# A minibinder for a Corynebacterium YceI-like protein

The target is a lipid/polyisoprenoid-binding YceI-like domain-containing protein from Corynebacterium, or possibly one domain of it.

Target sequence: MTITAGTYALDAAHTTIGFVARHAMITKVRGNFNEFEGTLTVGENIADSAATATVKTASIDTKNADRDAHVKGEDFFDVEKFPEMTFTATKFDVNEAGEGTVTGDLTIKGTTKSVDFKVDEAGVAEDPFGNTRLGFEAKTSINRLDFGIDFNAPLKTGGVLVSEEIKIELEVSAIKQ

The site brings together a strand, a helix and nearby loops, which a 68-residue minibinder meets with its first two helices.

Starting binder: DEERAKFLVSLGEDDMAQADPKDVAALNIRLKFAQESAEYFIKKGMPQELIDKMRGFIAQFQAMLRAN

The two are predicted to dock like this:
Amino acid sequence: MTITAGTYALDAAHTTIGFVARHAMITKVRGNFNEFEGTLTVGENIADSAATATVKTASIDTKNADRDAHVKGEDFFDVEKFPEMTFTATKFDVNEAGEGTVTGDLTIKGTTKSVDFKVDEAGVAEDPFGNTRLGFEAKTSINRLDFGIDFNAPLKTGGVLVSEEIKIELEVSAIKQ
Amino acid sequence: DEERAKFLVSLGEDDMAQADPKDVAALNIRLKFAQESAEYFIKKGMPQELIDKMRGFIAQFQAMLRAN
Repeated sequence: MTITAGTYALDAAHTTIGFVARHAMITKVRGNFNEFEGTLTVGENIADSAATATVKTASIDTKNADRDAHVKGEDFFDVEKFPEMTFTATKFDVNEAGEGTVTGDLTIKGTTKSVDFKVDEAGVAEDPFGNTRLGFEAKTSINRLDFGIDFNAPLKTGGVLVSEEIKIELEVSAIKQ
Repeated sequence: DEERAKFLVSLGEDDMAQADPKDVAALNIRLKFAQESAEYFIKKGMPQELIDKMRGFIAQFQAMLRAN
């Protein structure tokens, strides 16, 4: 499968930036960030590609308004002080089958860590409107403590944590410019 | 504070939505969280509505456990 070289912009209407946490190791708590922008520049050689993304932290949506209000505060994202998360790719290792790894610098709450996104099903197709679209899935896991999101419930005996491991799950659709 | 209490209620809501009535180990974990949350809310003087939500979860988890 050949990924056509060019510059692609994320299509926010068809891209999902999602995460999964667990409560008590048994209950999944899911959310999305609904406002973001990004650019992927695909080189003739994939290794020469570049990618950047900016996500507005206030766009978090966990399908619970009271929870969303709390996670926007100081215990979690503190969106007033840190309005954006960013990602800048540093390495592309994706094969012709559309599988591989994209490594990059993820910045959350002012802390930057290098993360590896596992990329799957990367491919290019033309949509009904004549756009050339790049689509792929990307997944990684982070530890929220590494980024200063260290909220602990005030409960102790039998208390339950929001998982330290947060899975990031992306469904990307980008339009060639 | 009250926002943290609402966050804990939101976790209880997800626990309830995902509960398997036959998974006794998970039900006990969820019940314990709801009980501790309600006790904490009472000690901290949280609004009665939040206490009542946790008490509702407690009652439902206890009923599921009794059915096993």

On the target, the strand region runs from His23 to Val29, the helix presents Arg67 and His70, and a long loop spans Phe151 to Val162. All structures and outcomes here are computed predictions about the interface, not measurements. Each trial makes substitutions in the binder and is compared with the baseline, the best design so far.

## The strand region and the long loop

Trial 1 makes Gln18His in helix 1, where the glutamine rests against target Thr27 and hydrogen-bonds to the backbone of Lys28. With histidine in place, the binder is predicted to underperform the baseline. His18 keeps the Thr27 contact but loses the bond, probably because its ring cannot place a polar atom where glutamine does.

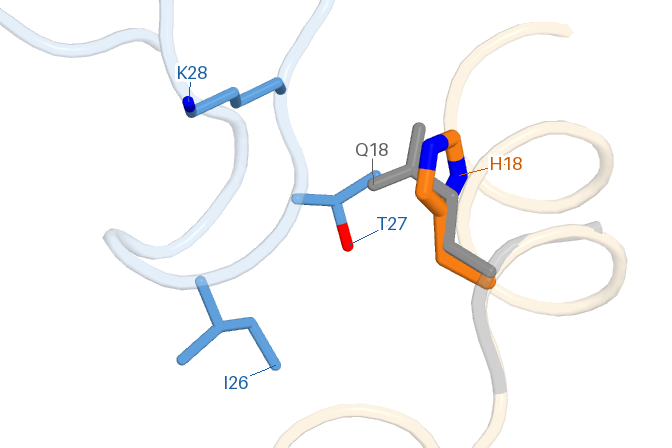
Gln18His beside target Thr27 and Lys28, with the old side chain gray, the new one orange and target residues blue. These views use one predicted model apiece and draw its polar contacts as dashes; the text goes by what most predictions agree on, which may be fewer bonds.

Trial 2 makes Tyr40Met in helix 2, replacing a ring that lies against target Pro154 and Leu155. The change seems to do little to predicted binding, and Tyr40 stays. Methionine reaches only Leu155, suggesting that nonpolar contact there is enough.

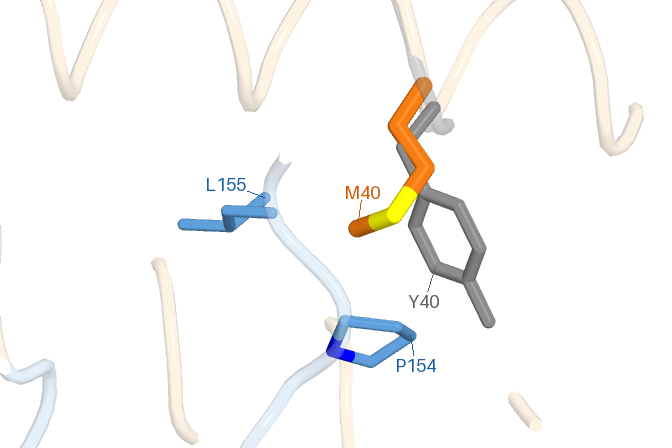
Tyr40Met beside target Pro154 and Leu155.

Trial 3 pairs Glu13Gln with Asp14Lys in helix 1. Glu13 hydrogen-bonds to target Asn64, and Asp14 forms a salt bridge with target Arg67. The prediction is a poorer binder than the baseline. Gln13 keeps its bond, while Lys14 meets target Thr27 and Val29 but brings positive charge near Arg67. Repulsion plausibly outweighs the polar contacts gained elsewhere, though neither substitution is tested alone.

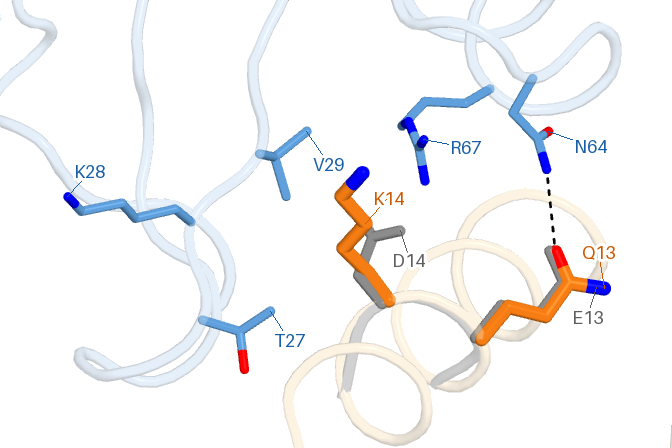
Glu13Gln and Asp14Lys near target Thr27, Val29, Asn64 and Arg67.

Trial 4 combines Ser37Glu and Tyr40Trp in helix 2. Ser37 only grazes target Leu155, while Tyr40 covers it and Pro154. Predicted binding drops. Trp40 keeps both contacts and Glu37 presses against Leu155, but binder Phe33 trades target His23 and Leu155 for Ala24. The larger side chains may displace Phe33, or the carboxylate may sit poorly beside leucine.

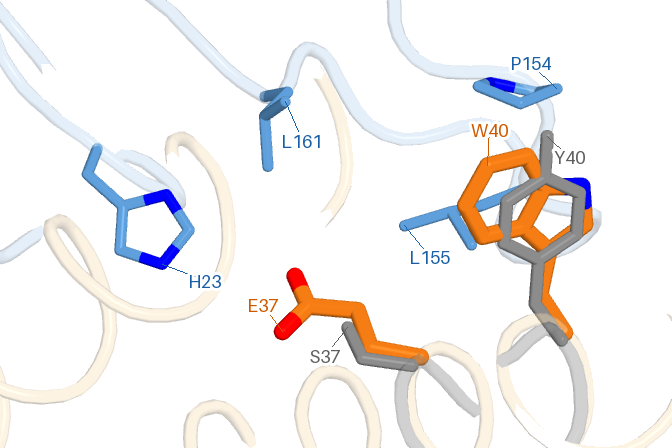
Ser37Glu and Tyr40Trp near target His23, Pro154, Leu155 and Leu161.

Trial 5 makes Glu3Leu and Phe33Thr. Glu3, in helix 1, brushes target His70, and Phe33, in helix 2, spans target His23 and Leu155. The model says the pair weakens the interface. Leu3 settles against target Ala69 and His70, but Thr33 scarcely reaches His23 and Ala24, and binder Tyr40 loses Leu155. Removing the ring that links strand and loop is the likelier cause.

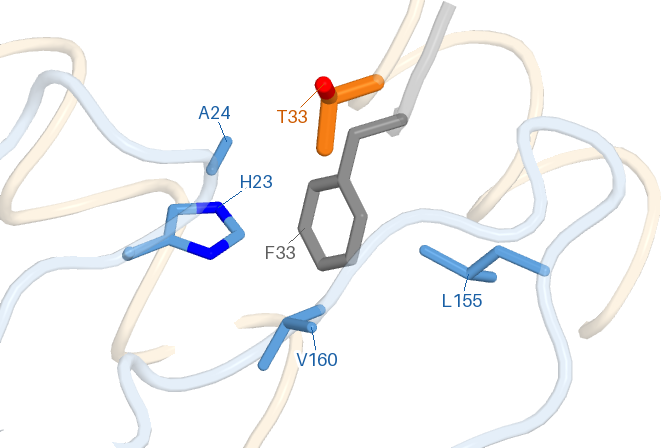
Phe33Thr among target His23, Ala24, Leu155 and Val160.

## Charged residues across the site

Trial 6, still on the starting design, makes Arg4Leu and Glu36Asp. Arg4 in helix 1 contacts target His70 and Phe151 and forms a salt bridge with Asp75; Glu36 in helix 2 leans on target Thr157. With both in place, the binder is predicted to outperform the baseline, and both are carried forward.

Leu4 retains Phe151 without the salt bridge. Asp36 contacts target Lys156 and hydrogen-bonds to the backbone and side chain of Thr157, while binder Glu39 gains a salt bridge to Lys156. The shorter acid may fit the loop better, and leucine suits an aromatic neighbour, but their contributions cannot be separated.

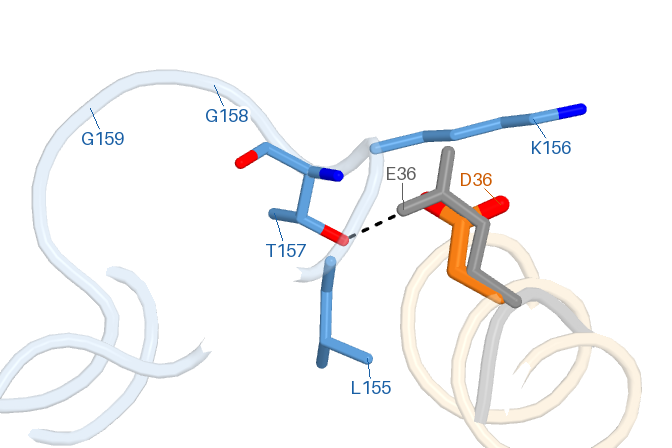
Glu36Asp beside the target loop from Leu155 to Gly159.

Trial 7 makes Glu3Asp and Tyr40Phe. In this baseline, Glu3 lies against target His70, and Tyr40 against target Pro154 and Leu155. The result is expected to be on par with the baseline, which stands. Asp3 hardly reaches His70, while Phe40 keeps both loop contacts, so the tyrosine hydroxyl appears dispensable.

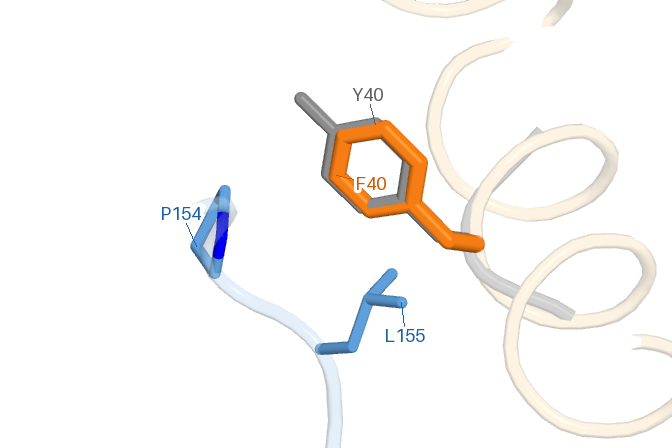
Tyr40Phe beside target Pro154 and Leu155.

Trial 8 makes Asp14Ala and Ser37Thr, replacing the acid paired with target Arg67 and the serine at the edge of target Leu155. Predicted binding rises, and both substitutions join the baseline. Ala14 only skims target Thr27, Val29 and Arg67, and Thr37 remains marginal. However, binder Ser10 gains a backbone hydrogen bond with Arg67, and binder Asp36 sits more snugly against target Thr157. The benefit may therefore be indirect, and the salt bridge seems unnecessary.

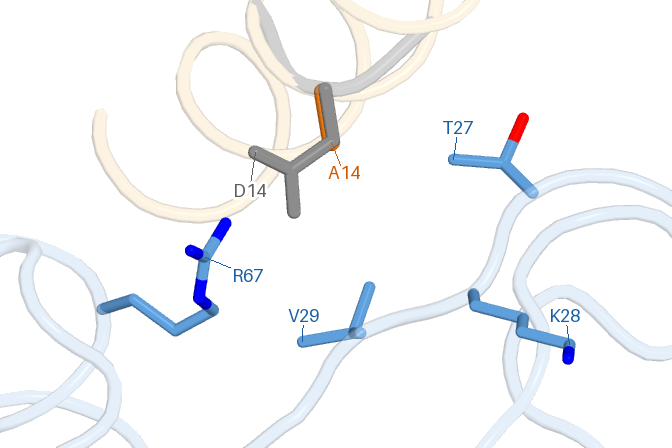
Asp14Ala near target Thr27, Val29 and Arg67.

Trial 9 makes Arg30Tyr and Lys32Leu in helix 2. Arg30 contacts target Ile26 and hydrogen-bonds to Thr27; Lys32 touches target Thr157, close to the like charge of Lys156. The model says the pair greatly weakens the interface. Tyr30 keeps arginine's contacts, Leu32 largely withdraws from Thr157, and binder Ala26 and Asp36 even gain contacts. These changes do not explain so large a loss.

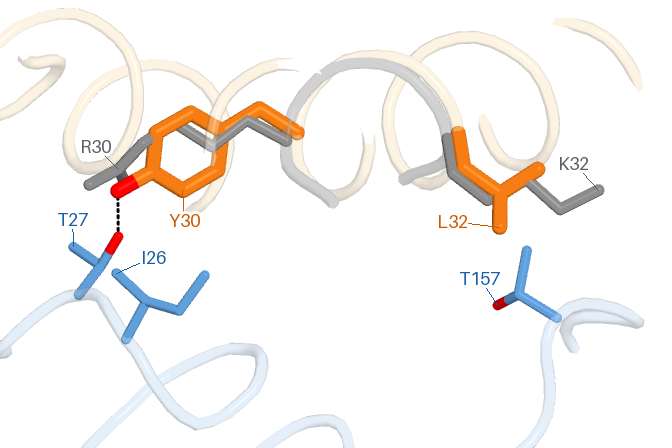
Arg30Tyr and Lys32Leu with target Ile26, Thr27 and Thr157.

## The target's strand and helix

Trial 10 makes Ala14Tyr and Ile29Tyr. Ala14 lightly touches target Thr27, Val29 and Arg67, while Ile29 in helix 2 rests on target Ile26. With both tyrosines, the binder is predicted to fall far below the baseline. It cannot be placed reliably, so its contacts are unknown. Crowding by either ring is a possible cause.

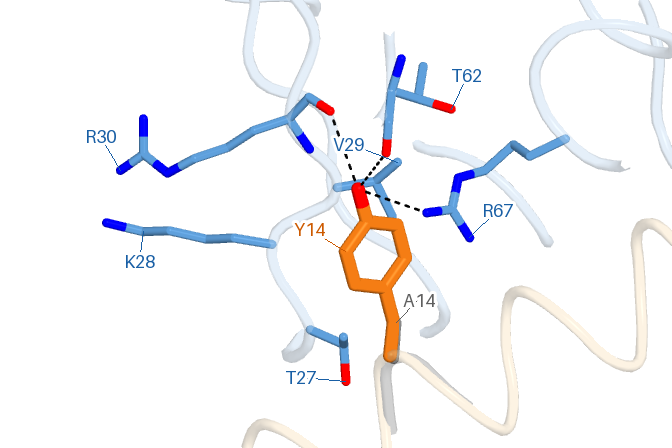
Ala14Tyr near target Thr27, Val29, Thr62 and Arg67.

Trial 11 makes Glu3Ser alone, where the glutamate lies against target His70. The change seems to help predicted binding, and it enters the baseline. Ser3 hydrogen-bonds to His70 and binder Phe7 gains target Val71, although binder Asp36 loses some close contact with Thr157. A short side chain with a well-placed hydroxyl probably suits this histidine.

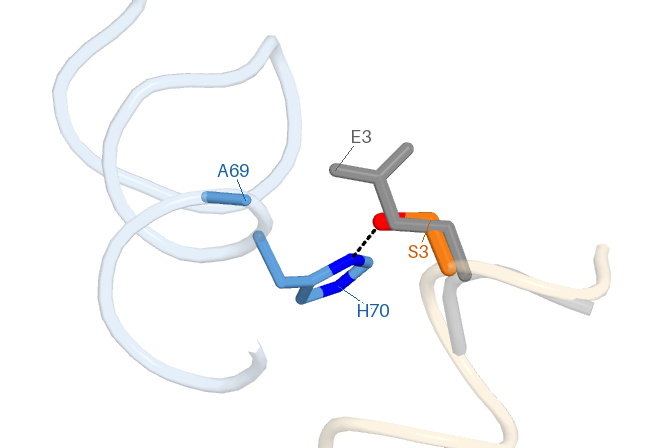
Glu3Ser beside target Ala69 and His70.

Trial 12 makes Asp15Tyr and Arg30Ile. Asp15 in helix 1 hydrogen-bonds to target His23 and Thr27, while Arg30 bonds to Thr27 and touches Ile26. The prediction is a far poorer binder than the baseline. No dependable bound arrangement emerges, perhaps because Thr27 loses both of these polar partners together.

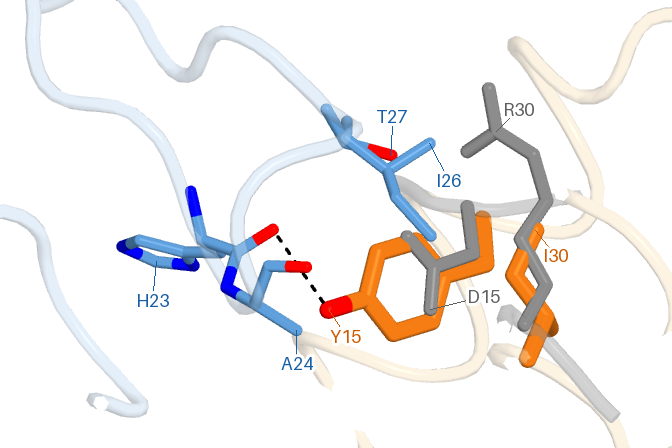
Asp15Tyr and Arg30Ile near target His23, Ile26 and Thr27.

Trial 13 makes Phe7Trp and Asp15Thr in helix 1. Phe7 nestles among target Arg67, His70, Val71, Phe76, Phe151 and Val162, and Asp15 bonds to target His23 and Thr27. Predicted binding drops sharply, and again the binder's placement is uncertain. Tryptophan may overfill the pocket, threonine may fail to reproduce aspartate's bonds, or both.

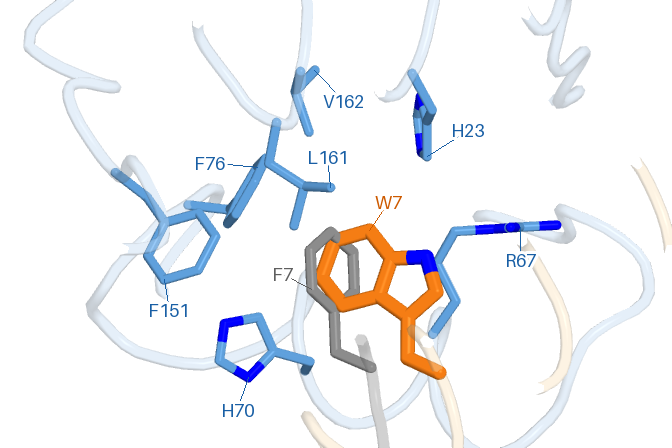
Phe7Trp among target Arg67, His70, Phe76, Phe151 and Val162.

Trial 14 makes Arg30Pro, replacing the side chain that engages target Ile26 and Thr27. The model says this weakens the interface. Pro30 keeps the Ile26 contact but loses the hydrogen bond, and may strain helix 2. That bond is unlikely to be the whole story, since the Tyr30 design keeps it and still fares badly.

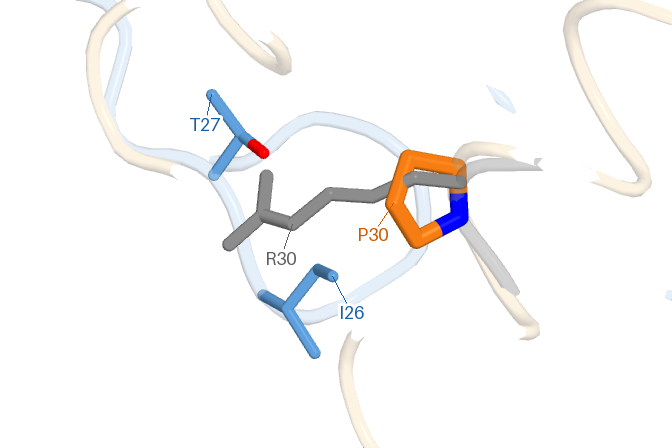
Arg30Pro beside target Ile26 and Thr27.

Trial 15 makes Leu4Asn, where leucine now touches both target His70 and Phe151. With asparagine in place, the binder is predicted to underperform the baseline by a wide margin. Asn4 keeps only His70, binder Phe7 loses target Val71, and binder Asp36 loses a hydrogen bond to Thr157. Leucine and arginine's long stem both offer Phe151 nonpolar surface, which asparagine probably cannot supply.

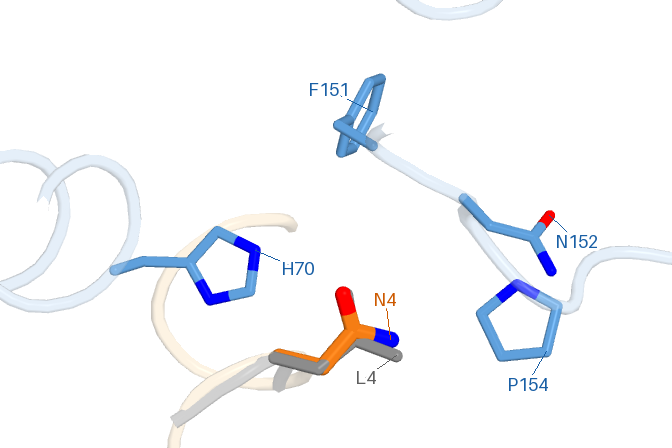
Leu4Asn near target His70 and Phe151.

## The whole interface

The best design comes from trial 11 and carries Glu3Ser, Arg4Leu, Asp14Ala, Glu36Asp and Ser37Thr. It is predicted to bind far better than the start, with a confidently modelled interface.

Final binder: DESLAKFLVSLGEADMAQADPKDVAALNIRLKFAQDTAEYFIKKGMPQELIDKMRGFIAQFQAMLRAN

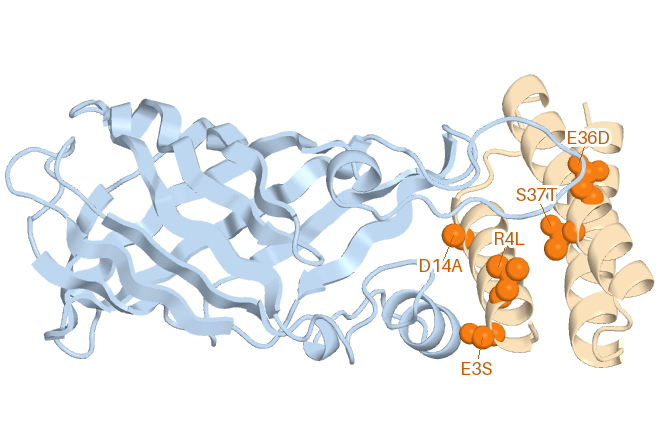
The final complex, with the target pale blue, the binder pale orange and side chains that differ from the start as orange spheres.

The predictions favor a nonpolar core on helix 1, with Phe7 in the pocket between the target's helix and loops, and Leu4 against target Phe151. Beside them, Ser3 offers a small hydrogen-bonding group to target His70. Along the strand, they favor keeping binder Asp15, Gln18 and Arg30 as polar partners for target His23, Thr27 and the Lys28 backbone, with Ile29 on target Ile26 and a small residue at binder position 14.

At the long loop, they favor the binder's aromatic Phe33 against target Leu155, the short acid Asp36 at target Thr157, and a compact residue at binder position 37. Binder position 40 accepts tyrosine, phenylalanine or methionine.

Single substitutions in the binder argue against asparagine at 4, histidine at 18 and proline at 30. Paired trials warn, less specifically, against positive charge near target Arg67, larger side chains at binder positions 7, 14, 29 and 37, shrinking Phe33, and replacing Asp15, Arg30 or Lys32. Salt bridges need not be preserved for their own sake: the best design gives up those it starts with.